Scientist: A lysine sits on a helix in our site, on a NIPSNAP domain-containing protein from Paenibacillus. The target sequence is: MNKVFVEYRIDGEAREDYLQFMQSMGEGARFELYEGTDQPNLFVELWSGLDKEGYLRLKEERLNEETGPWAKLNGMVSGGKDKVHIWHFQKVR

The starting binder is a nanobody: QVQLQESGGGLVQAGGSLRLSCAVSGSISGILFMDWYRQAPGKQRELVASLSRGGYASYADSVKGRFTITRDNAKNTVYLQMNSLKPEDTAVYYCHADRSDTGNYRDAEHYWGQGTQVTVSS

In silico complex, binder last:
């Protein structure tokens, strides 16, 4: 099963707004959300069930849609959308 | 239903300042973000500033340190203070709102104002 991993650090001043936003986006949960135990405001989304086409579509939506909901998240990311890291992983074992 | 009306645009010399206003009316209780976009001739519309429901403000790199977005809840008005204006800031500026009855950004409706022209002469 393939996974998409999305990683970024949220500006500390945006934390509460970010969590409220992600609570809304998580309804119908297509991803799990994790925070670094030793790295406050470092977040990882873990998306399941996306093939390569789904991954590329998610990547385009997250980074290039200026009026979509994810543009708001990018504004809360420390260093902006250039610091939103997205990878597609295949399960090996 | 949300109505947005911009005002405060005009002609200003480089280095000058303008304050744009966006009067908000209608069903405002479900608004999630209030934003300013701009569109210069021959360019795509771009996000300039955004203000979350919780009051977090964010800005495009090209305007950071020069523009400030604020909200006056008593007047239901959002402002964009534009300082140190440059000719490249010339554009039509649009007020925008995301609104949802459920609080879900995925289901949000988008509302746009008619736009206000800002022209910065050198």
């Amino acid at each position: 099963m393939n996974k998409v991993f999305v990683e970024y650090r949220i500006d500390g001043e945006a934390r509460e707004d970010y969590l409220q936003f992600m609570q809304s986006m998580g309804e119908g949960a297509r991803f799990e959300l994790y925070e670094g135990t030793d790295q406050p405001n470092l977040f990882v989304e873990l998306w399941s069930g996306l093939d390569k086409e789904g991954y590329l579509r998610l990547k385009e939506e997250r980074l290039n849609e200026e009026t979509g909901p994810w543009a708001k998240l990018n504004g809360m990311v420390s260093g902006g959308k250039d610091k939103v890291h997205i990878w597609h992983f295949q399960k090996v074992r | 239903q949300v109505q947005l009306q911009e005002s405060g645009g005009g002609l200003v010399q480089a280095g000058g300042s303008l304050r744009l206003s966006c009067a908000v009316s209608g069903s405002i209780s479900g608004i999630l973000f209030m934003d300013w976009y701009r569109q210069a001739p021959g360019k795509q519309r771009e996000l300039v500033a955004s203000l979350s429901r919780g009051g977090y403000a964010s800005y495009a790199d090209s305007v950071k340190g020069r523009f400030t977005i604020t909200r006056d809840n008593a007047k239901n008005t959002v402002y964009l203070q534009m300082n140190s204006l440059k000719p490249e800031d010339t554009a039509v500026y649009y007020c925008h709102a995301d609104r949802s009855d459920t609080g879900n950004y995925r289901d949000a409706e988008h509302y746009w104002g008619q736009g206000t022209q800002v022209t910065v002469s050198s």

Colleague: That lysine is the target's K72, near its F21 and M76, with acidic D11 and D17 also in the site. Numbering runs sequentially along each chain, without an antibody scheme. Every structure and binding effect here is a computed estimate, not a measurement.

Scientist: In the binder's CDR2, S52 packs against the target's D17 and hydrogen-bonds to it. Tell me if S52P is predicted to compromise binding.

Colleague: Yes, severely, and no reliable pose emerges. Proline has no hydroxyl to offer the carboxylate, and its ring may also distort the loop.

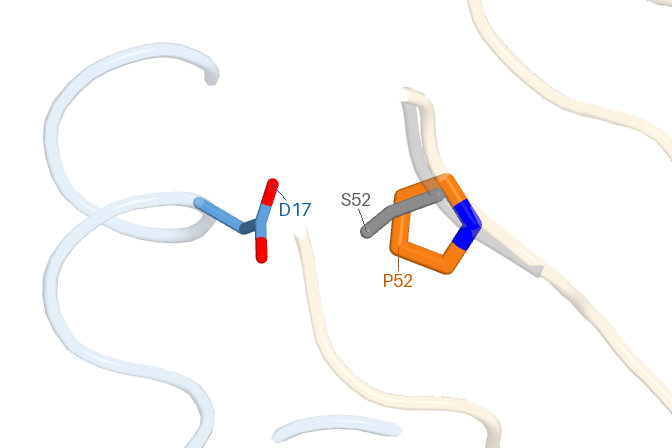
S52P beside the target's D17, overlaid on the parent's pose, with the old side chain gray, the new one orange and target residues blue. Only one of the repeated predictions is pictured each time, with dashes for its possible hydrogen bonds; the text follows the consensus of the predictions, so the two can differ.

Scientist: The binder's Y56, also in CDR2, hydrogen-bonds to the target's D11 and rests against D11, E13, A14 and M76. Is it correct to say that Y56L outperforms the parent sequence in predicted binding?

Colleague: Incorrect; it falls far short, and its placement is uncertain. Leucine is hydrophobic, but probably cannot replace a broad ring tipped with a hydrogen-bond donor.

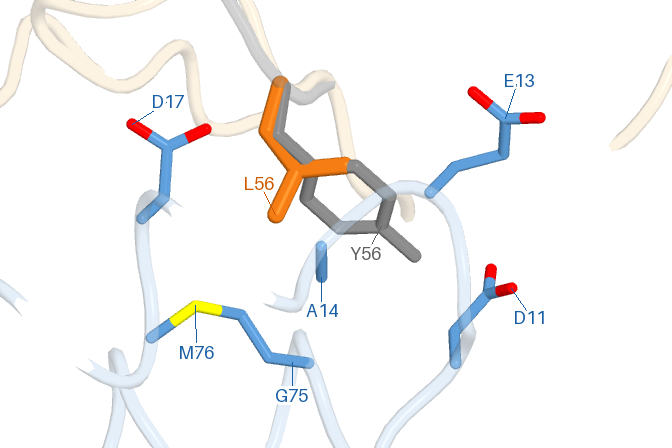
Y56L overlaid on the parent's pose, near the target's D11, E13, A14 and M76.

Scientist: F33, in the binder's CDR1, lies against the target's F21 and K72. True or false: F33Q strengthens modelled binding.

Colleague: False; it gets weaker, with no dependable pose. A flexible, polar glutamine is likely a poor partner for an aromatic ring and the hydrocarbon stem of a lysine.

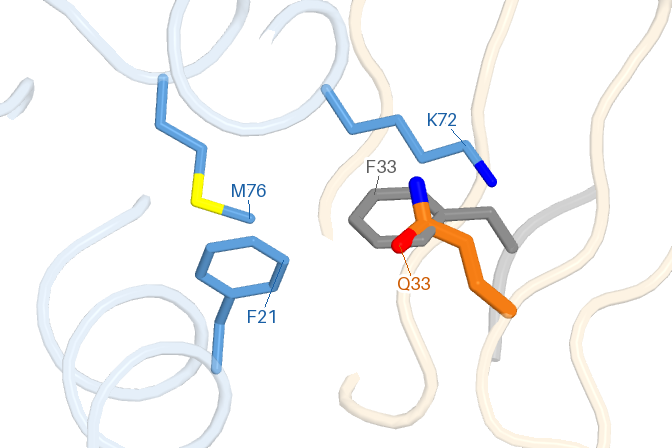
F33Q with the target's F21, K72 and M76.

Scientist: The binder's D98, in CDR3, forms a salt bridge with the target's K72. Classify the effect of D98S on predicted affinity: enhancing, neutral or detrimental?

Colleague: Detrimental. The binder cannot be placed with confidence, presumably because serine lacks the negative charge that pairs with the lysine.

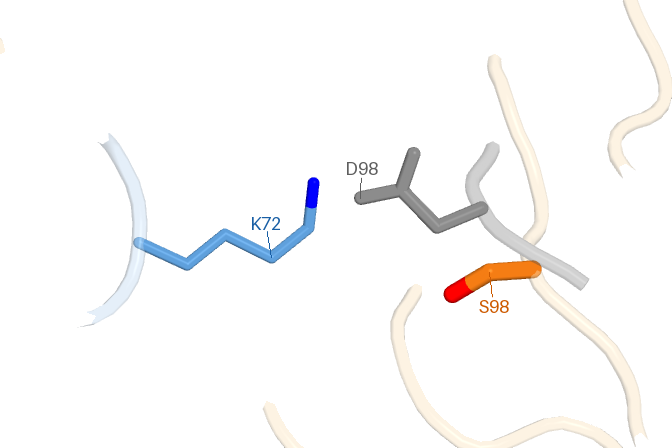
D98S with the target's K72.

Scientist: Back to the binder's Y56, spanning the target's D11 to M76 patch. Tell me if Y56I is expected to compromise binding.

Colleague: Yes, badly, and the pose is again unreliable. Like leucine, isoleucine has neither ring nor hydroxyl, so hydrophobic bulk alone seems insufficient.

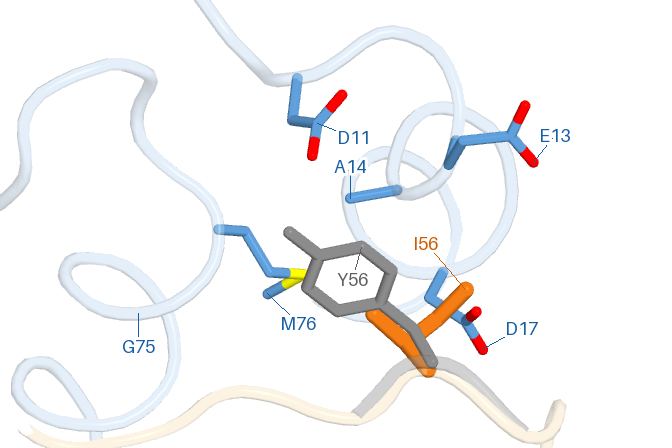
Y56I overlaid on the parent's pose, near the target's D11, A14 and M76.

Scientist: Y56N puts a polar amide where that tyrosine bonds to the target's D11. Does this variant outperform the parent sequence in predicted binding?

Colleague: No, it underperforms by a wide margin, without a trustworthy pose. Asparagine can donate a hydrogen bond, but is probably too short to reach D11 and cover the patch.

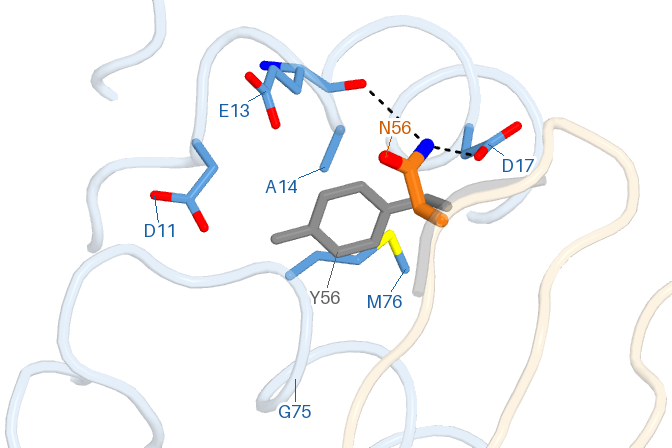
Y56N with the target's D11, E13, A14 and M76.

Scientist: In CDR3, the binder's Y105 leans on the target's F21, and its backbone hydrogen-bonds to S24. True or false: Y105G strengthens predicted binding.

Colleague: False; it gets much weaker, and no clear arrangement emerges. Glycine removes the ring from F21 and may loosen the backbone that meets S24.

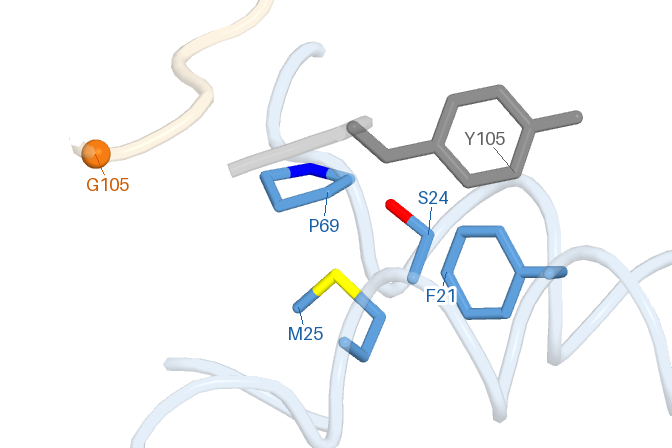
Y105G overlaid on the parent's pose, near the target's F21, S24 and M25.

Scientist: The binder's S58, in CDR2, sits against the target's G75. How would you classify the effect of S58R on modelled affinity?

Colleague: Detrimental, with the pose in doubt. A glycine lets the binder come close to the helix, so there may be little room for arginine, whose charge could also repel nearby K72.

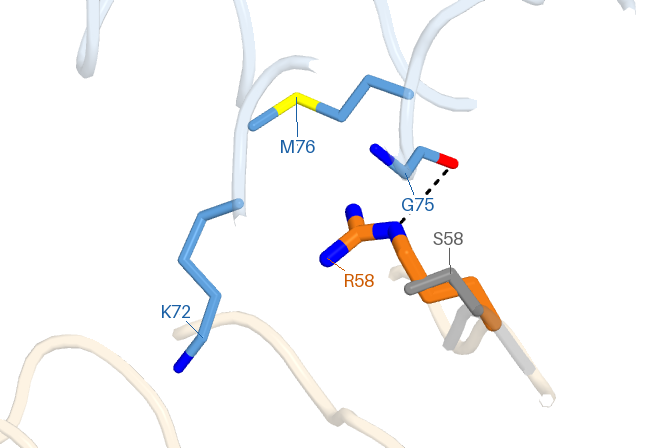
S58R with the target's K72, G75 and M76.

Scientist: Return to the binder's S52 and its hydrogen bond to the target's D17. Tell me if S52H compromises predicted binding.

Colleague: Yes, heavily, leaving no credible pose. Histidine can donate a hydrogen bond, but its ring may not fit. Together with proline, it suggests this spot needs a donor that is also small.

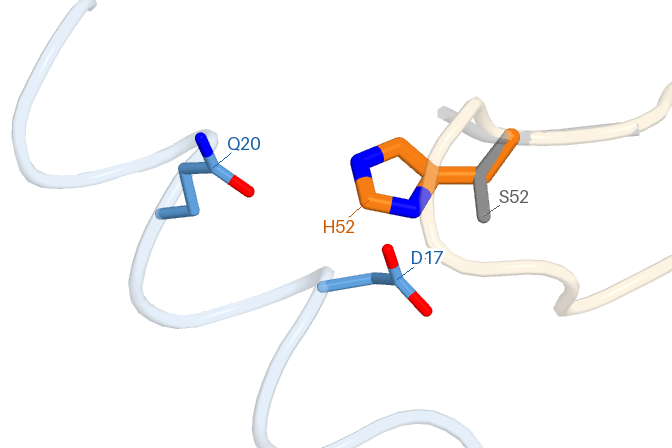
S52H overlaid on the parent's pose, near the target's D17 and Q20.

Scientist: Y105D puts an acid where the binder's tyrosine meets the target's F21 and S24. Is it correct that it outperforms the parent sequence in modelled binding?

Colleague: Incorrect; it underperforms. D105 makes no lasting target contact, and its neighbours N104 and R106 lose hydrogen bonds to the target's E27 and M25. The binder's framework L47 gains contacts with the target's E66 and K72, but its E46 nears the like-charged E66. As with glycine, losing the ring seems to unseat CDR3.

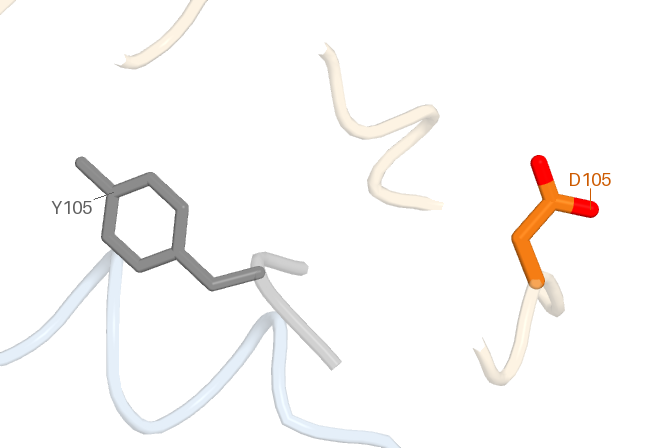
Y105D, with the parent laid onto the new pose and no target residue near enough to draw.

Scientist: D35, in the binder's CDR1, also forms a salt bridge with the target's K72. True or false: D35S strengthens predicted binding.

Colleague: True, it improves greatly, and this becomes the parent sequence. S35 only grazes K72, but the binder's L47 and S50 now pack against that lysine, while R106 loses its bond to the target's M25 backbone. Burying a carboxylate costs it its water, and with D98 already pairing with K72, another acid may cost more than it returns.

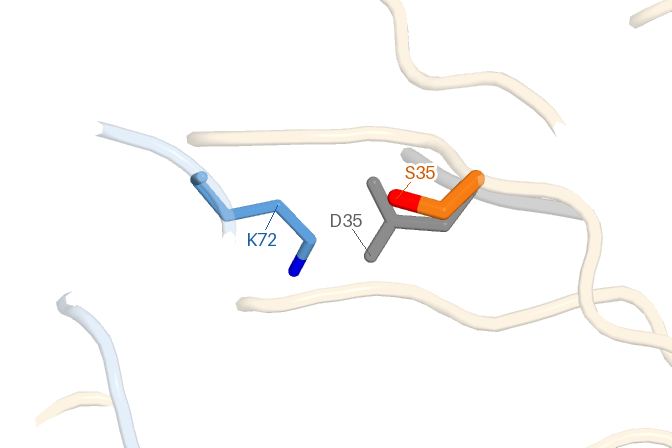
D35S with the target's K72.

Scientist: The binder's G54, in CDR2, hydrogen-bonds to the target's D17 through its backbone. Classify G54N by its effect on predicted affinity.

Colleague: Enhancing, so it joins D35S in the parent sequence. N54 keeps the backbone bond, packs against D17 and adds hydrogen bonds to the target's D17 and Q20. The binder's Y105 also gains contact with Q20. An amide plausibly suits this polar stretch of helix.

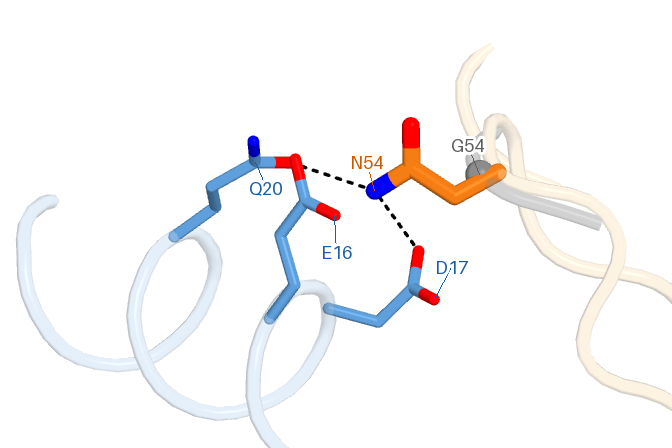
G54N with the target's E16, D17 and Q20.

Scientist: S50, in the binder's CDR2, now touches the target's K72. Tell me if S50N is expected to compromise binding.

Colleague: It doesn't; it strengthens it, and the change is carried forward. N50 still packs against K72, while the binder's S35 gains a hydrogen bond to that lysine, framework Y37 closes against it, and F33 gains packing with the target's F21. N54 loses its bond to Q20. The slightly larger side chain may make a snugger pocket for the lysine.

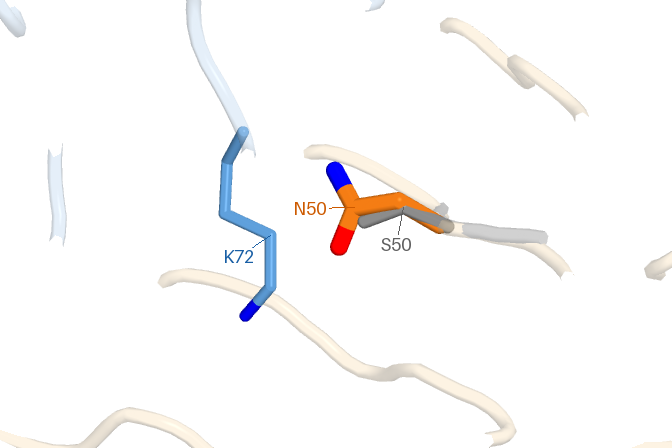
S50N with the target's K72.

Scientist: The binder's F33 now contacts the target's F21, K72 and M76. Is it correct to say F33E outperforms the parent sequence in predicted binding?

Colleague: Incorrect; it does far worse. E33 forms a salt bridge with K72 and N54 regains its bond to Q20, but the ring's packing is gone. The binder's Y37 also leaves K72, and Y105 leaves Q20. Another charge pair apparently cannot pay for the lost hydrophobic contact.

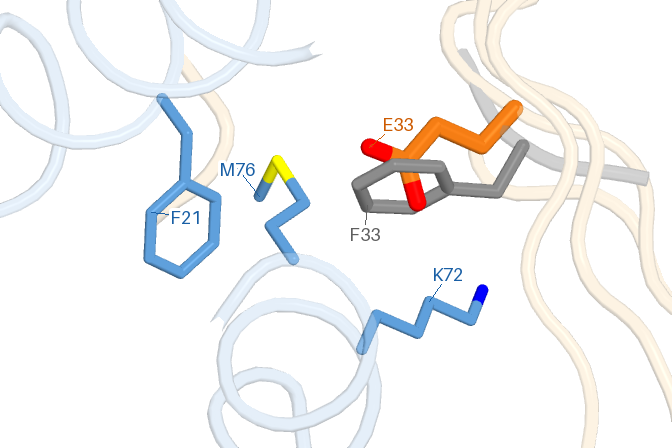
F33E with the target's F21, K72 and M76.

Scientist: N54G would reverse an earlier change, at a binder residue that holds the target's D17 by backbone and side chain. True or false: it strengthens modelled binding.

Colleague: False; it is essentially unchanged, and the parent sequence keeps N54. Glycine retains only the backbone bond to D17, which seems enough now that N50 is present. The contacts don't fully explain why asparagine's earlier advantage disappears.

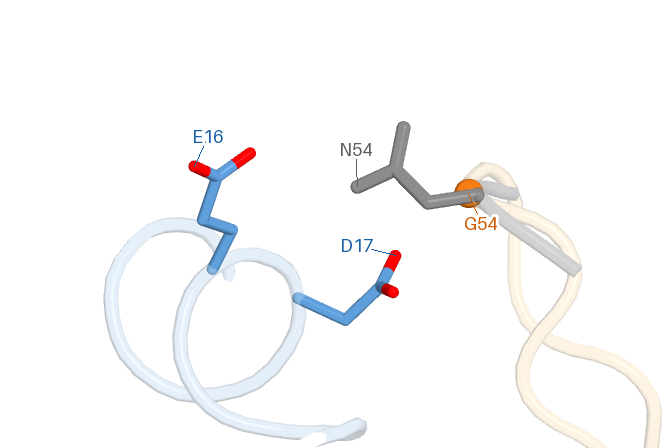
N54G with the target's E16 and D17.

Scientist: And N54I, at that same contact with the target's D17? Is its predicted effect on affinity enhancing, neutral or detrimental?

Colleague: Detrimental. I54 packs against the target's E16 and D17 but makes no hydrogen bond, even through its backbone. Glycine and asparagine both tolerate backbone angles that branched isoleucine resists, which may be why they keep that bond.

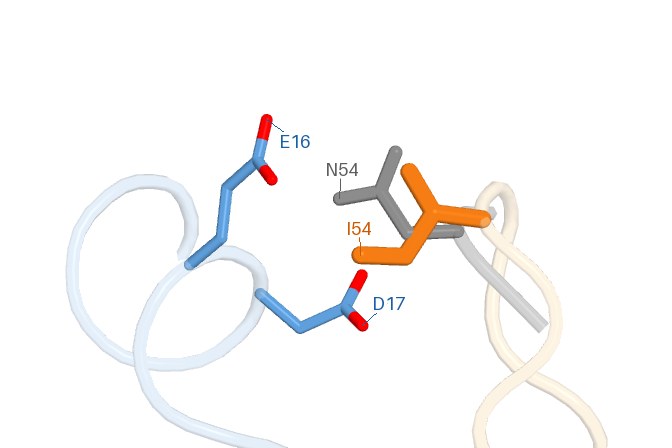
N54I with the target's E16 and D17.

Scientist: The binder's D98 still has its salt bridge to the target's K72. Tell me if D98N compromises predicted binding.

Colleague: Yes, drastically, and no convincing pose remains. Asparagine is nearly the same shape as aspartate, so the missing charge is the likely cause.

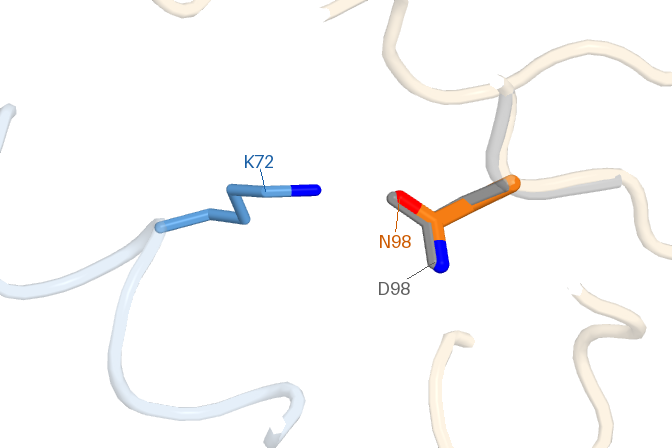
D98N overlaid on the parent's pose, beside the target's K72.

Scientist: F33T puts a small hydroxyl-bearing residue where the binder's ring meets the target's F21, K72 and M76. Is it expected to outperform the parent sequence in binding?

Colleague: No, it underperforms. T33 hydrogen-bonds to K72 but gives up the ring's packing, and Y105 slips off the target's Q20. N54 bonds to Q20, and the binder's framework R45 and E46 touch the target's T67 and E66, without making up the loss. As with glutamine and glutamate, a polar group seems unable to replace the ring.

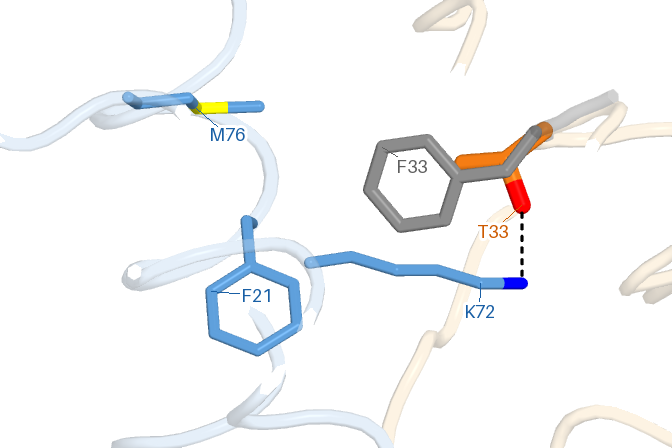
F33T with the target's F21, K72 and M76.

Scientist: D98W swaps the binder's salt bridge to the target's K72 for a large aromatic. True or false: it strengthens predicted binding.

Colleague: False; it gets far weaker. W98 packs against the target's F21, P69 and K72, and Y37 and N54 gain hydrogen bonds to K72 and Q20. But F33 loses F21, Y37 and L47 stop packing against K72, and the binder's D61 nears the target's like-charged D82. Like serine and asparagine, tryptophan leaves the lysine without its countercharge, and it probably crowds the pocket too.

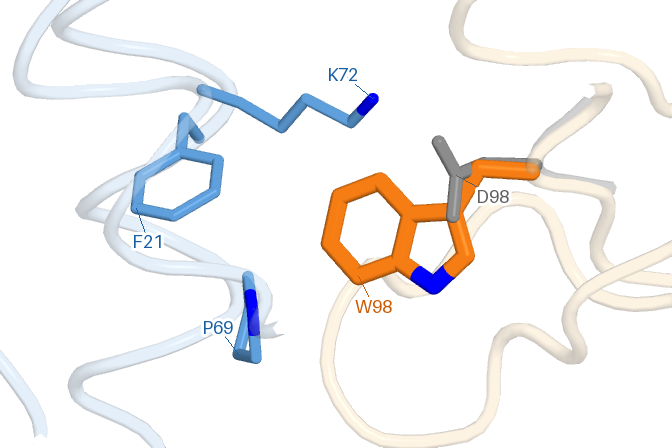
D98W with the target's F21, P69 and K72.

Scientist: Which design comes out best overall?

Colleague: D35S/S50N/G54N, with a confidently modelled interface and far better predicted binding than the start. Its sequence is: QVQLQESGGGLVQAGGSLRLSCAVSGSISGILFMSWYRQAPGKQRELVANLSRNGYASYADSVKGRFTITRDNAKNTVYLQMNSLKPEDTAVYYCHADRSDTGNYRDAEHYWGQGTQVTVSS

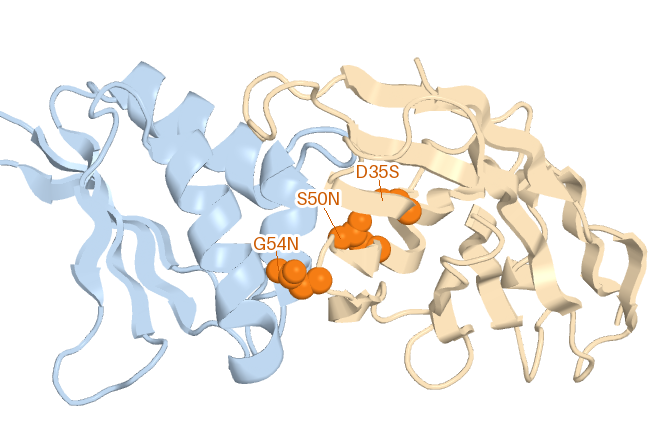
The final complex, with the target pale blue, the binder pale orange and the changed side chains as orange spheres.

Scientist: So what does this target want from a binder?

Colleague: The predictions favor a close-fitting pocket around the target's K72. The binder's D98 supplies the charge, neutral S35 a hydrogen bond, and F33, Y37, L47 and N50 the walls.

They also favor aromatic rings: F33 and Y105 against the target's F21, and Y56 across A14 and M76 while bonding to D11. The target's D17 is best met by a small donor, serine, at binder position 52, and by asparagine or glycine at 54 to keep the backbone bond. Serine suits position 58, against the target's G75.

They disfavor extra acids at binder positions 33 and 35, loss of the charge at 98, non-aromatic replacements for those rings, proline at 52, bulk at 52 or 58, and isoleucine at 54.